The target is a DUF3887 domain-containing protein from Pedobacter, possibly a single domain of it. Its binding site spans a helix and the neighbouring strands, and the binder is a nanobody. All structures and binding outcomes here are computed, not measured.

Target sequence: MKRIIVVGLLSFISLTSFGQDKKVDELLNRWRDCFNKQDYKSAYELYTLGYKQKVSEGVVTKQMKEVYNMMGKLKSIKFVSYKDYVYKYTFYSKANHIEGDVSIVVSKDYQLGYLSFDSIGGTDDPPPIAN

Starting nanobody: QVQLQESGGGLVQAGGSLRLSCAASGNITRNFWMGWYRQAPGKEREFVAGIFGRSTNYADSVKGRFTISRDNAKNTVYLQMNSLKPEDTAVYYCAATRFSPLITYWGQGTQVTVSS

Predicted structure:
């Protein structure tokens, strides 16, 4: 049962998890949609001015292309937590059988300052060695 | 700092098998993606297979024939290559990518030659 907080001035009744922000969800979904279409120019425009002053579009394009080759299309983005200014989500791509976490830092005007991936698990049995 | 050492390349007849190994030294954490790329003469380097935690993925040209796996105790990633074809001839490179910050480490490569 999600906690409902009512305050006598401006109240925020939420059906989302604690720390979840719908605008942050939408930002990540926009990034994912750009990423899945391999539209790295549009994905780059979702980042803060500060980030773009440090990292060129060409670098981001090359990096995102590498990540796309590693991960494939990202699906099933689900909020996990907000801690220490970091929003964490899980993702899953059934086509590529990839699952993991994506962590983002978001500016006050809802631009990406940071985005990174982490794995889940790592104890699958290896396939038999043929030689 | 991460160092990668490939082994297991060589000459094999079409239809045969090879198993490549990539031994990693240094601190490999669960947020590292590990994978294999290959480069044939006159072509750009292309993705072959990747492993990220328990998740794996493959280029379409190798699905069903190649299998990537990881031995965490040995800090080693493997590429089992079955039903090899002449078009699989290339230098195969191991890669390890850390996402925060985004840095990719590369091995020196190992030659795989598939004769018809």
């Amino acid at each position: 049962m999600k906690r409902i907080i009512v305050v006598g001035l401006l109240s925020f009744i939420s059906l989302t998890s604690f720390g979840q922000d719908k605008k942050v969800d939408e930002l990540l979904n926009r990034w994912r949609d750009c990423f899945n279409k391999q539209d790295y120019k549009s994905a780059y425009e979702l980042y803060t001015l500060g980030y773009k002053q440090k990292v060129s579009e060409g670098v981001v394009t090359k990096q995102m292309k590498e990540v796309y080759n590693m991960m494939g299309k990202l699906k099933s983005i689900k909020f996990v937590s907000y801690k220490d200014y970091v929003y964490k989500y899980t993702f899953y791509s059934k086509a590529n059988h990839i699952e993991g976490d994506v962590s983002i830092v978001v500016s006050k005007d809802y631009q990406l300052g940071y985005l990174s991936f982490d794995s889940i698990g790592g104890t699958d049995d290896p396939p038999p060695i043929a030689n | 700092q991460v160092q990668l050492q490939e082994s297991g390349g060589g000459l094999v007849q079409a239809g045969g098998s090879l198993r490549l190994s990539c031994a990693a030294s240094g601190n490999i954490t669960r947020n590292f993606w590990m994978g294999w790329y290959r480069q044939a003469p006159g072509k750009e380097r292309e993705f072959v297979a990747g492993i990220f935690g328990r998740s794996t993925n493959y280029a379409d040209s190798v699905k069903g024939r190649f299998t990537i796996s990881r031995d965490n105790a040995k800090n080693t990633v493997y590429l089992q290559m079955n039903s090899l074809k002449p078009e699989d001839t290339a230098v195969y490179y191991c890669a390890a990518t850390r996402f925060s910050p985004l840095i990719t480490y590369w091995g020196q490569g190992t030659q795989v030659t598939v004769s018809s």

Numbering is sequential along each chain, with no antibody scheme. Each mutant is compared with the parent sequence, meaning the best design so far.

## R30N and G53R

The binder's Arg30 (CDR1) hydrogen-bonds through its backbone to target Ser119, which Gly53 (CDR2) grazes. The mutant shows diminished predicted binding. No reliable pose emerges, perhaps because arginine needs more room than glycine leaves beside the strand.

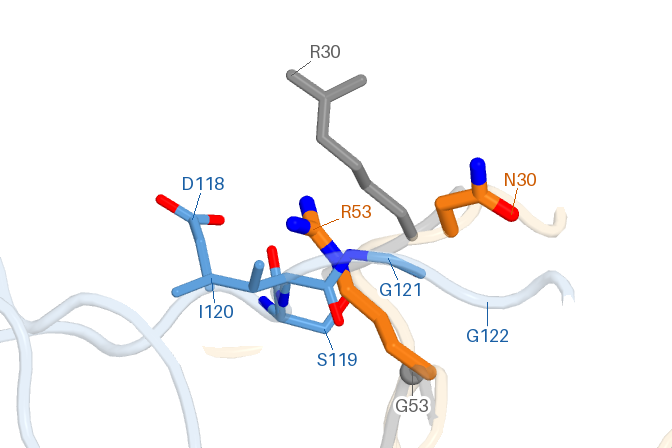
R30N and G53R overlaid on the parent pose near Asp118 and Ser119, with old side chains gray, new ones orange and target residues blue. The close-ups each come from a single predicted structure, whose polar contacts are dashed; a bond that most other predictions lack is treated as absent in the text.

## L102P and I103L

In CDR3, Leu102 rests on target Gln63, while Ile103 has no steady contact. I'd call this pair a big winner for predicted binding, and it becomes the parent sequence.

Pro102 packs on target Val59 and Gln63, and Leu103 brushes Gln63. The pose shifts: binder Trp33 gains target Val67 and Met71, and Arg30 gains a backbone-to-backbone bond with Ser119, although binder Thr97 and Phe99 leave Met70. Proline may stiffen the loop in a shape that suits the helix, but neither replacement is tested alone.

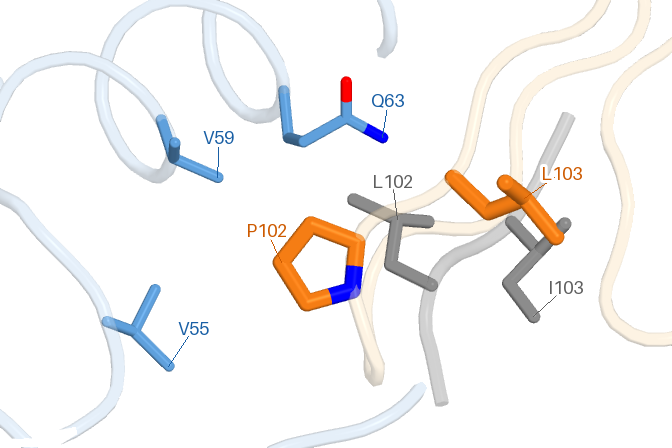
L102P and I103L beside target Val55, Val59 and Gln63.

## R98L and P102I

The backbone of binder Arg98 bonds to target Gln63, and Pro102 lies against Val59 and Gln63. With these replacements, the binder is expected to bind far less strongly. The model finds no dependable pose. Leucine could make the same backbone bond, so altered loop shape is a plausible cause.

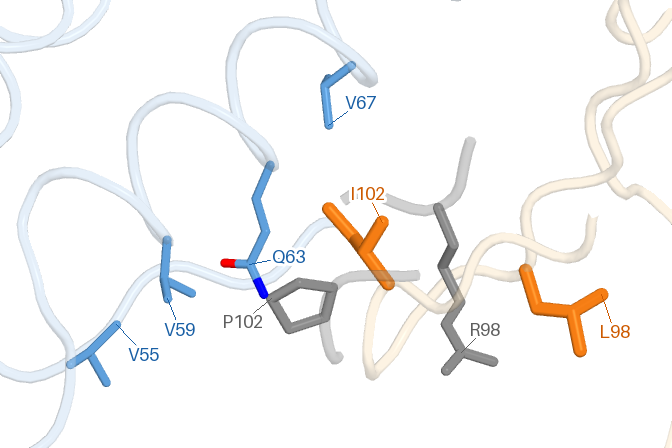
R98L and P102I near target Val59, Gln63 and Val67.

## R98G and L103F

Both binder residues meet target Gln63, Arg98 by a backbone bond and Leu103 only lightly. These replacements are predicted to be highly detrimental to binding. The pose is uncertain; glycine may loosen CDR3, or phenylalanine may crowd it.

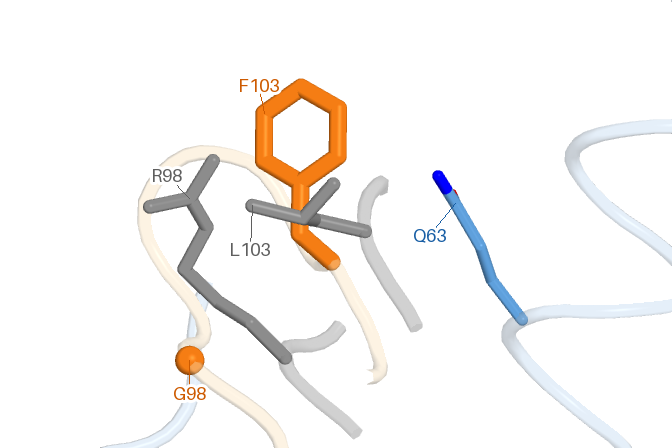
R98G and L103F beside target Gln63.

## G53R and P102L

Binder Gly53 skims target Ser119, and Pro102 sits on Val59 and Gln63. Following these replacements, the target is predicted to be bound much worse than by the parent sequence. No convincing complex forms. Restoring leucine may undo the earlier gain, though G53R now features in two weaker mutants.

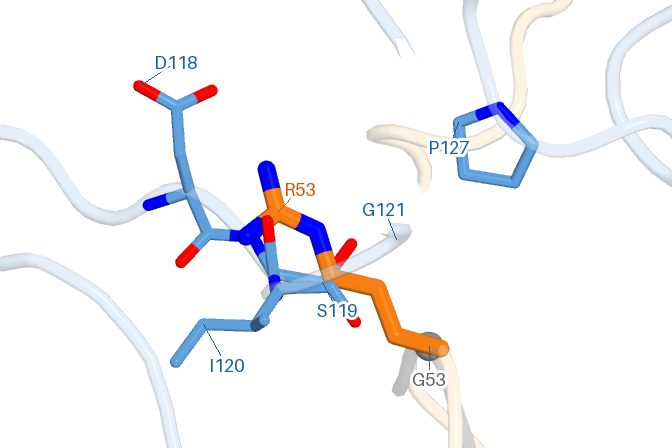
G53R overlaid on the parent pose near target Asp118, Ser119 and Ile120.

## N27T and R30V

In CDR1, Asn27 has no lasting contact, while Arg30 packs on target Asp118 and bonds to Ser119 through both backbone and side chain. Basically, this pair pushes predicted binding sharply downward.

Thr27 stays off the target. In a shifted pose, Val30 keeps the packing and backbone bonds but cannot make the side-chain bond. That loss, or the removal of a positive charge near Asp118, may contribute.

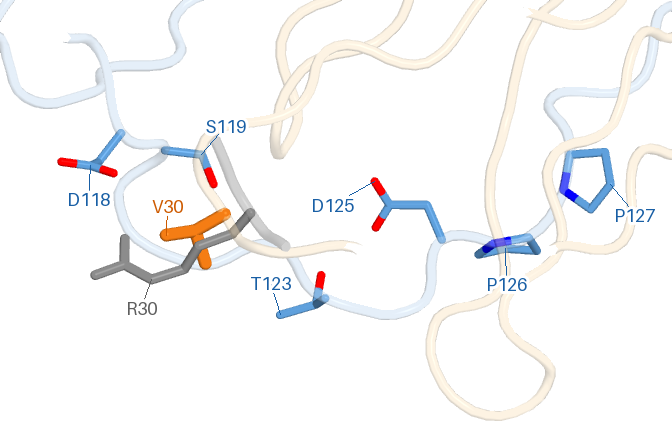
R30V near target Asp118, Ser119 and Asp125.

## S100M and P101V

Binder Ser100 packs on target Tyr114 and Ser116 and bonds to the Leu115 backbone; Pro101 just reaches Tyr114. The mutant's modelled binding is greatly diminished. It has no trustworthy pose. Methionine lacks serine's hydroxyl, and losing proline may relax the turn.

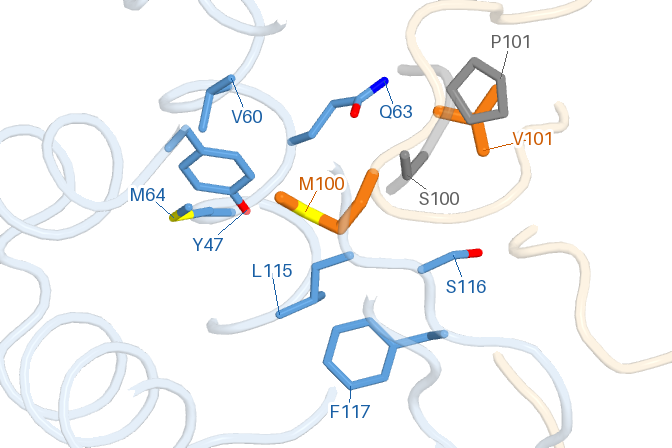
S100M and P101V near target Tyr47, Leu115 and Ser116.

## T97V and P102L

Binder Thr97 touches and hydrogen-bonds to target Glu66, while Pro102 covers Val59 and Gln63. I'd call this pair a heavy loser for predicted binding. The complex is not modelled reliably. Valine cannot bond to Glu66, but the recurring loss of proline is also a suspect.

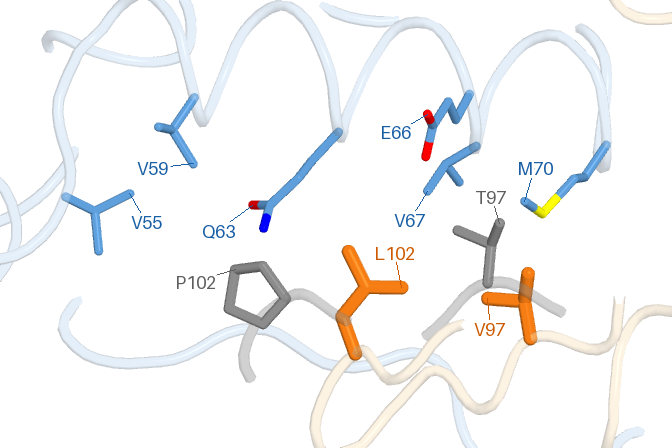
T97V and P102L near target Val59, Gln63 and Glu66.

## S55T and T56Y

In CDR2, Ser55 bonds to the backbone of target His97 and Glu99 and packs on Ile98; Thr56 grazes Asn96 and Ile98. So edited, the binder is expected to bind about as strongly, and the parent sequence stays.

Thr55 packs on His97 through Glu99 without those bonds, and Tyr56 brushes His97 and Ile98. The pose shifts, costing the bonds from binder Asn57 to Asn96 and from Thr104 to Gln63. The added packing may offset these losses.

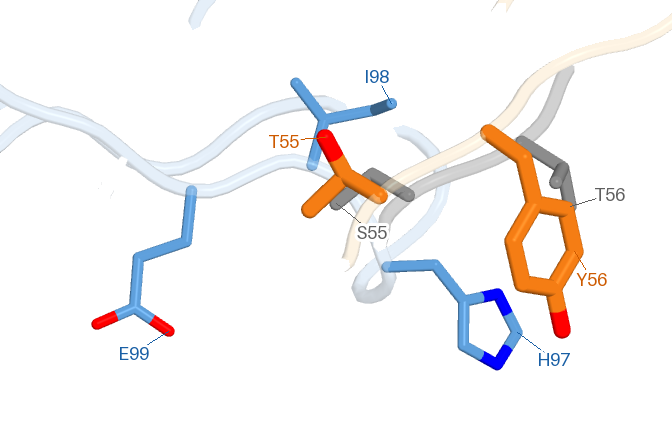
S55T and T56Y beside target His97, Ile98 and Glu99.

## P102G and L103F

Binder Pro102 contacts target Val59 and Gln63, and Leu103 skims Gln63. Applied to the parent sequence, these replacements are predicted to be very detrimental. No firm pose results. Glycine offers neither proline's rigidity nor its packing surface, though phenylalanine may share the blame.

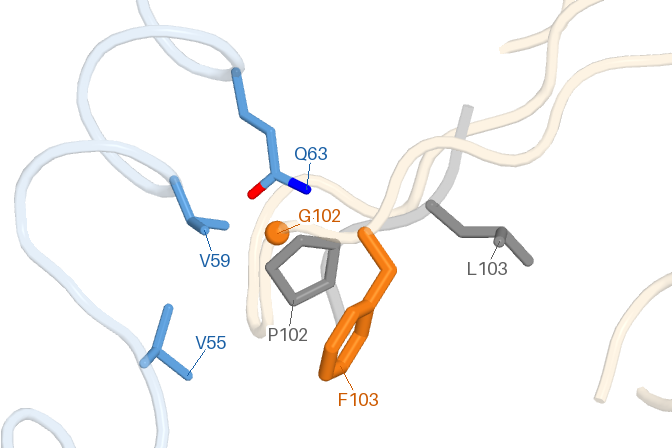
P102G and L103F near target Val55, Val59 and Gln63.

## I28R and W33S

In CDR1, Ile28 makes no steady contact, whereas Trp33 covers target Val67, Met70, Met71 and Phe117. Following these replacements, predicted binding is far worse than the parent's.

Arg28 grazes target Asp125, and Ser33 retains only Met70. The shifted pose adds packing elsewhere but breaks bonds made by binder Arg30 and Asn57. Serine is probably too small and polar for this hydrophobic patch.

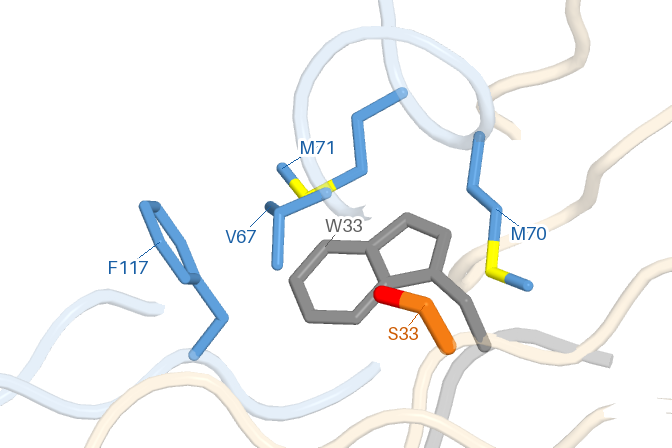
W33S against target Val67, Met70, Met71 and Phe117.

## S100I and P102F

Binder Ser100 lies along target Tyr114 through Ser116, bonding to the backbone, and Pro102 meets Val59 and Gln63. Basically, this pair drives expected binding far downward. The pose is unresolved, possibly because larger side chains do not fit between the strand and the helix.

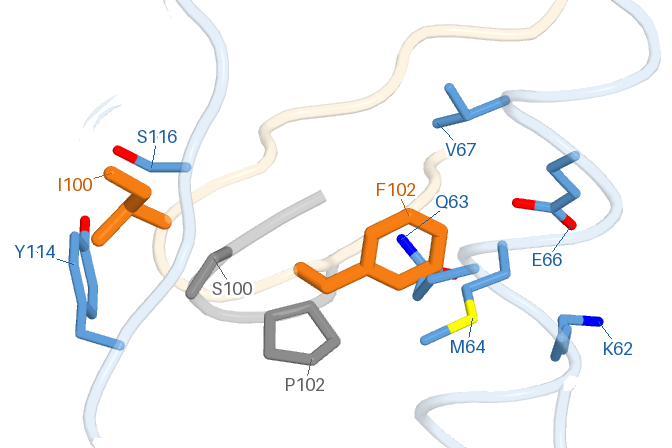
S100I and P102F overlaid on the parent pose near target Gln63, Tyr114 and Ser116.

## F52L and P101Y

Binder Phe52 (CDR2) rests on target Phe117, Asp118 and Ser119, while Pro101 brushes Tyr114. The mutant shows strongly diminished predicted binding.

It docks differently, with Leu52 on target Ile98 and Ile120 through Gly122, and Tyr101 on Glu66. The flat ring, the proline turn or both may be needed to hold the parent's orientation.

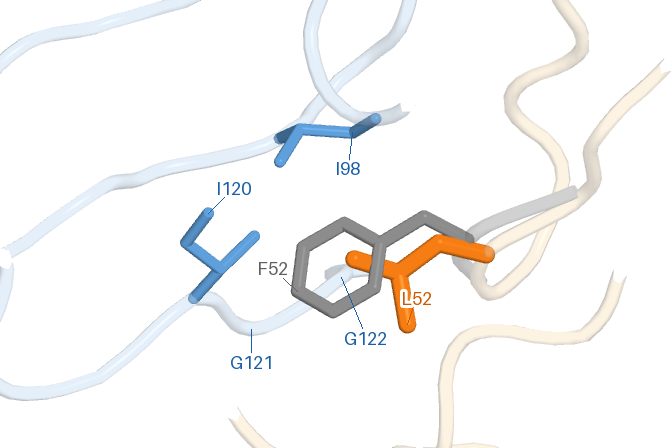
F52L near target Ile98, Ile120 and Gly122, with the parent binder laid onto the new pose.

## S55T and S100G

Both binder serines bond to target backbone, Ser55 at His97 and Glu99, and Ser100 at Leu115. I'd call this pair a major loser for modelled binding. No credible pose appears. S55T is tolerated alongside T56Y, so suspicion falls on Gly100, which lacks the hydroxyl and adds flexibility.

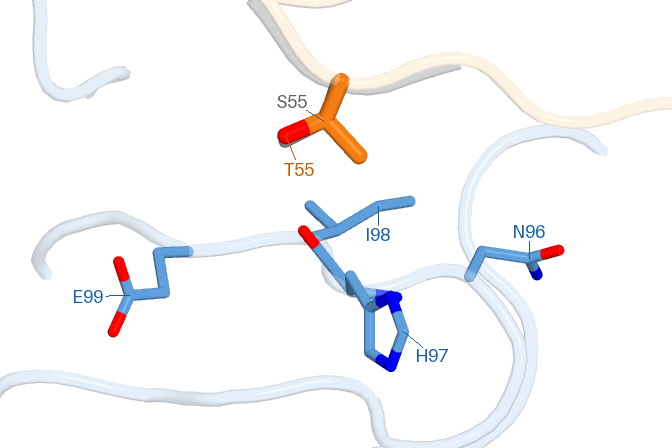
S55T overlaid on the parent pose near target His97, Ile98 and Glu99.

## S55G and T97V

Binder Ser55 bonds to the backbone of target His97 and Glu99, and Thr97 bonds to Glu66. With these replacements, the binder is predicted to bind more strongly, and the mutant becomes the parent sequence.

Gly55 only grazes target Asn96 through Ile98, while Val97 packs on Glu66 and Met70. Binder Phe52 gains Ile98, Arg54 forms a salt bridge with Glu99, and the Leu103 backbone bonds to Gln63. Glycine may let CDR2 settle, and valine suits a methionine neighbour, but their contributions are not separated. The result suggests that P102L drives the earlier loss with T97V.

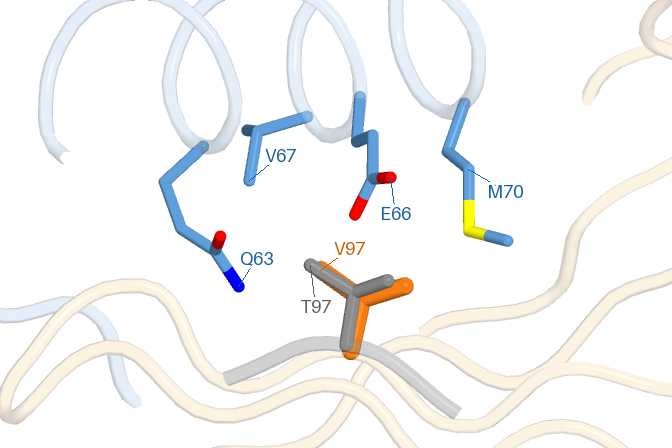
T97V beside target Gln63, Glu66, Val67 and Met70.

## What the predictions favor

The best design carries S55G, T97V, L102P and I103L. Its interface is modelled with confidence, and its predicted binding is far better than the starting nanobody's.

Final nanobody: QVQLQESGGGLVQAGGSLRLSCAASGNITRNFWMGWYRQAPGKEREFVAGIFGRGTNYADSVKGRFTISRDNAKNTVYLQMNSLKPEDTAVYYCAAVRFSPPLTYWGQGTQVTVSS

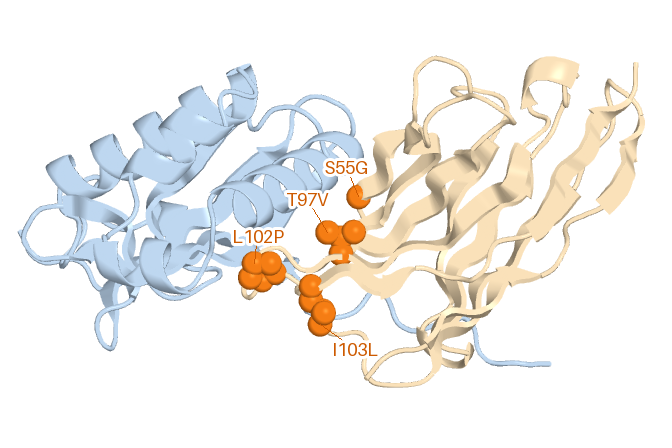
The final complex, with the target pale blue, the binder pale orange and replaced side chains as orange spheres.

The predictions favor an aromatic core on the binder: Trp33 on target Val67, Met70, Met71 and Phe117; Phe52 on Phe91, Ile98 and Phe117 through Ser119; and Phe99 among Trp31, Met64, Val67, Leu115 and Phe117.

Polar contacts frame that core. Binder Arg30 bonds to target Ser119, Arg54 pairs with Glu99, Asn57 bonds to Asn96 and the Asn69 and Met70 backbone, and Ser100 bonds to the Leu115 backbone. Along the helix, the models favor Pro102 on Val59 and Gln63, with the backbones of Arg98 and Leu103 and the side chain of Thr104 bonding to Gln63. Binder positions 55 and 97 can do without hydroxyls, working as glycine and valine together.

The changes to avoid are shrinking Trp33 or Phe52, putting arginine at 53 or phenylalanine at 103, and replacing Arg30, Arg98, Ser100, Pro101 or Pro102, though each of these warnings rests on paired replacements.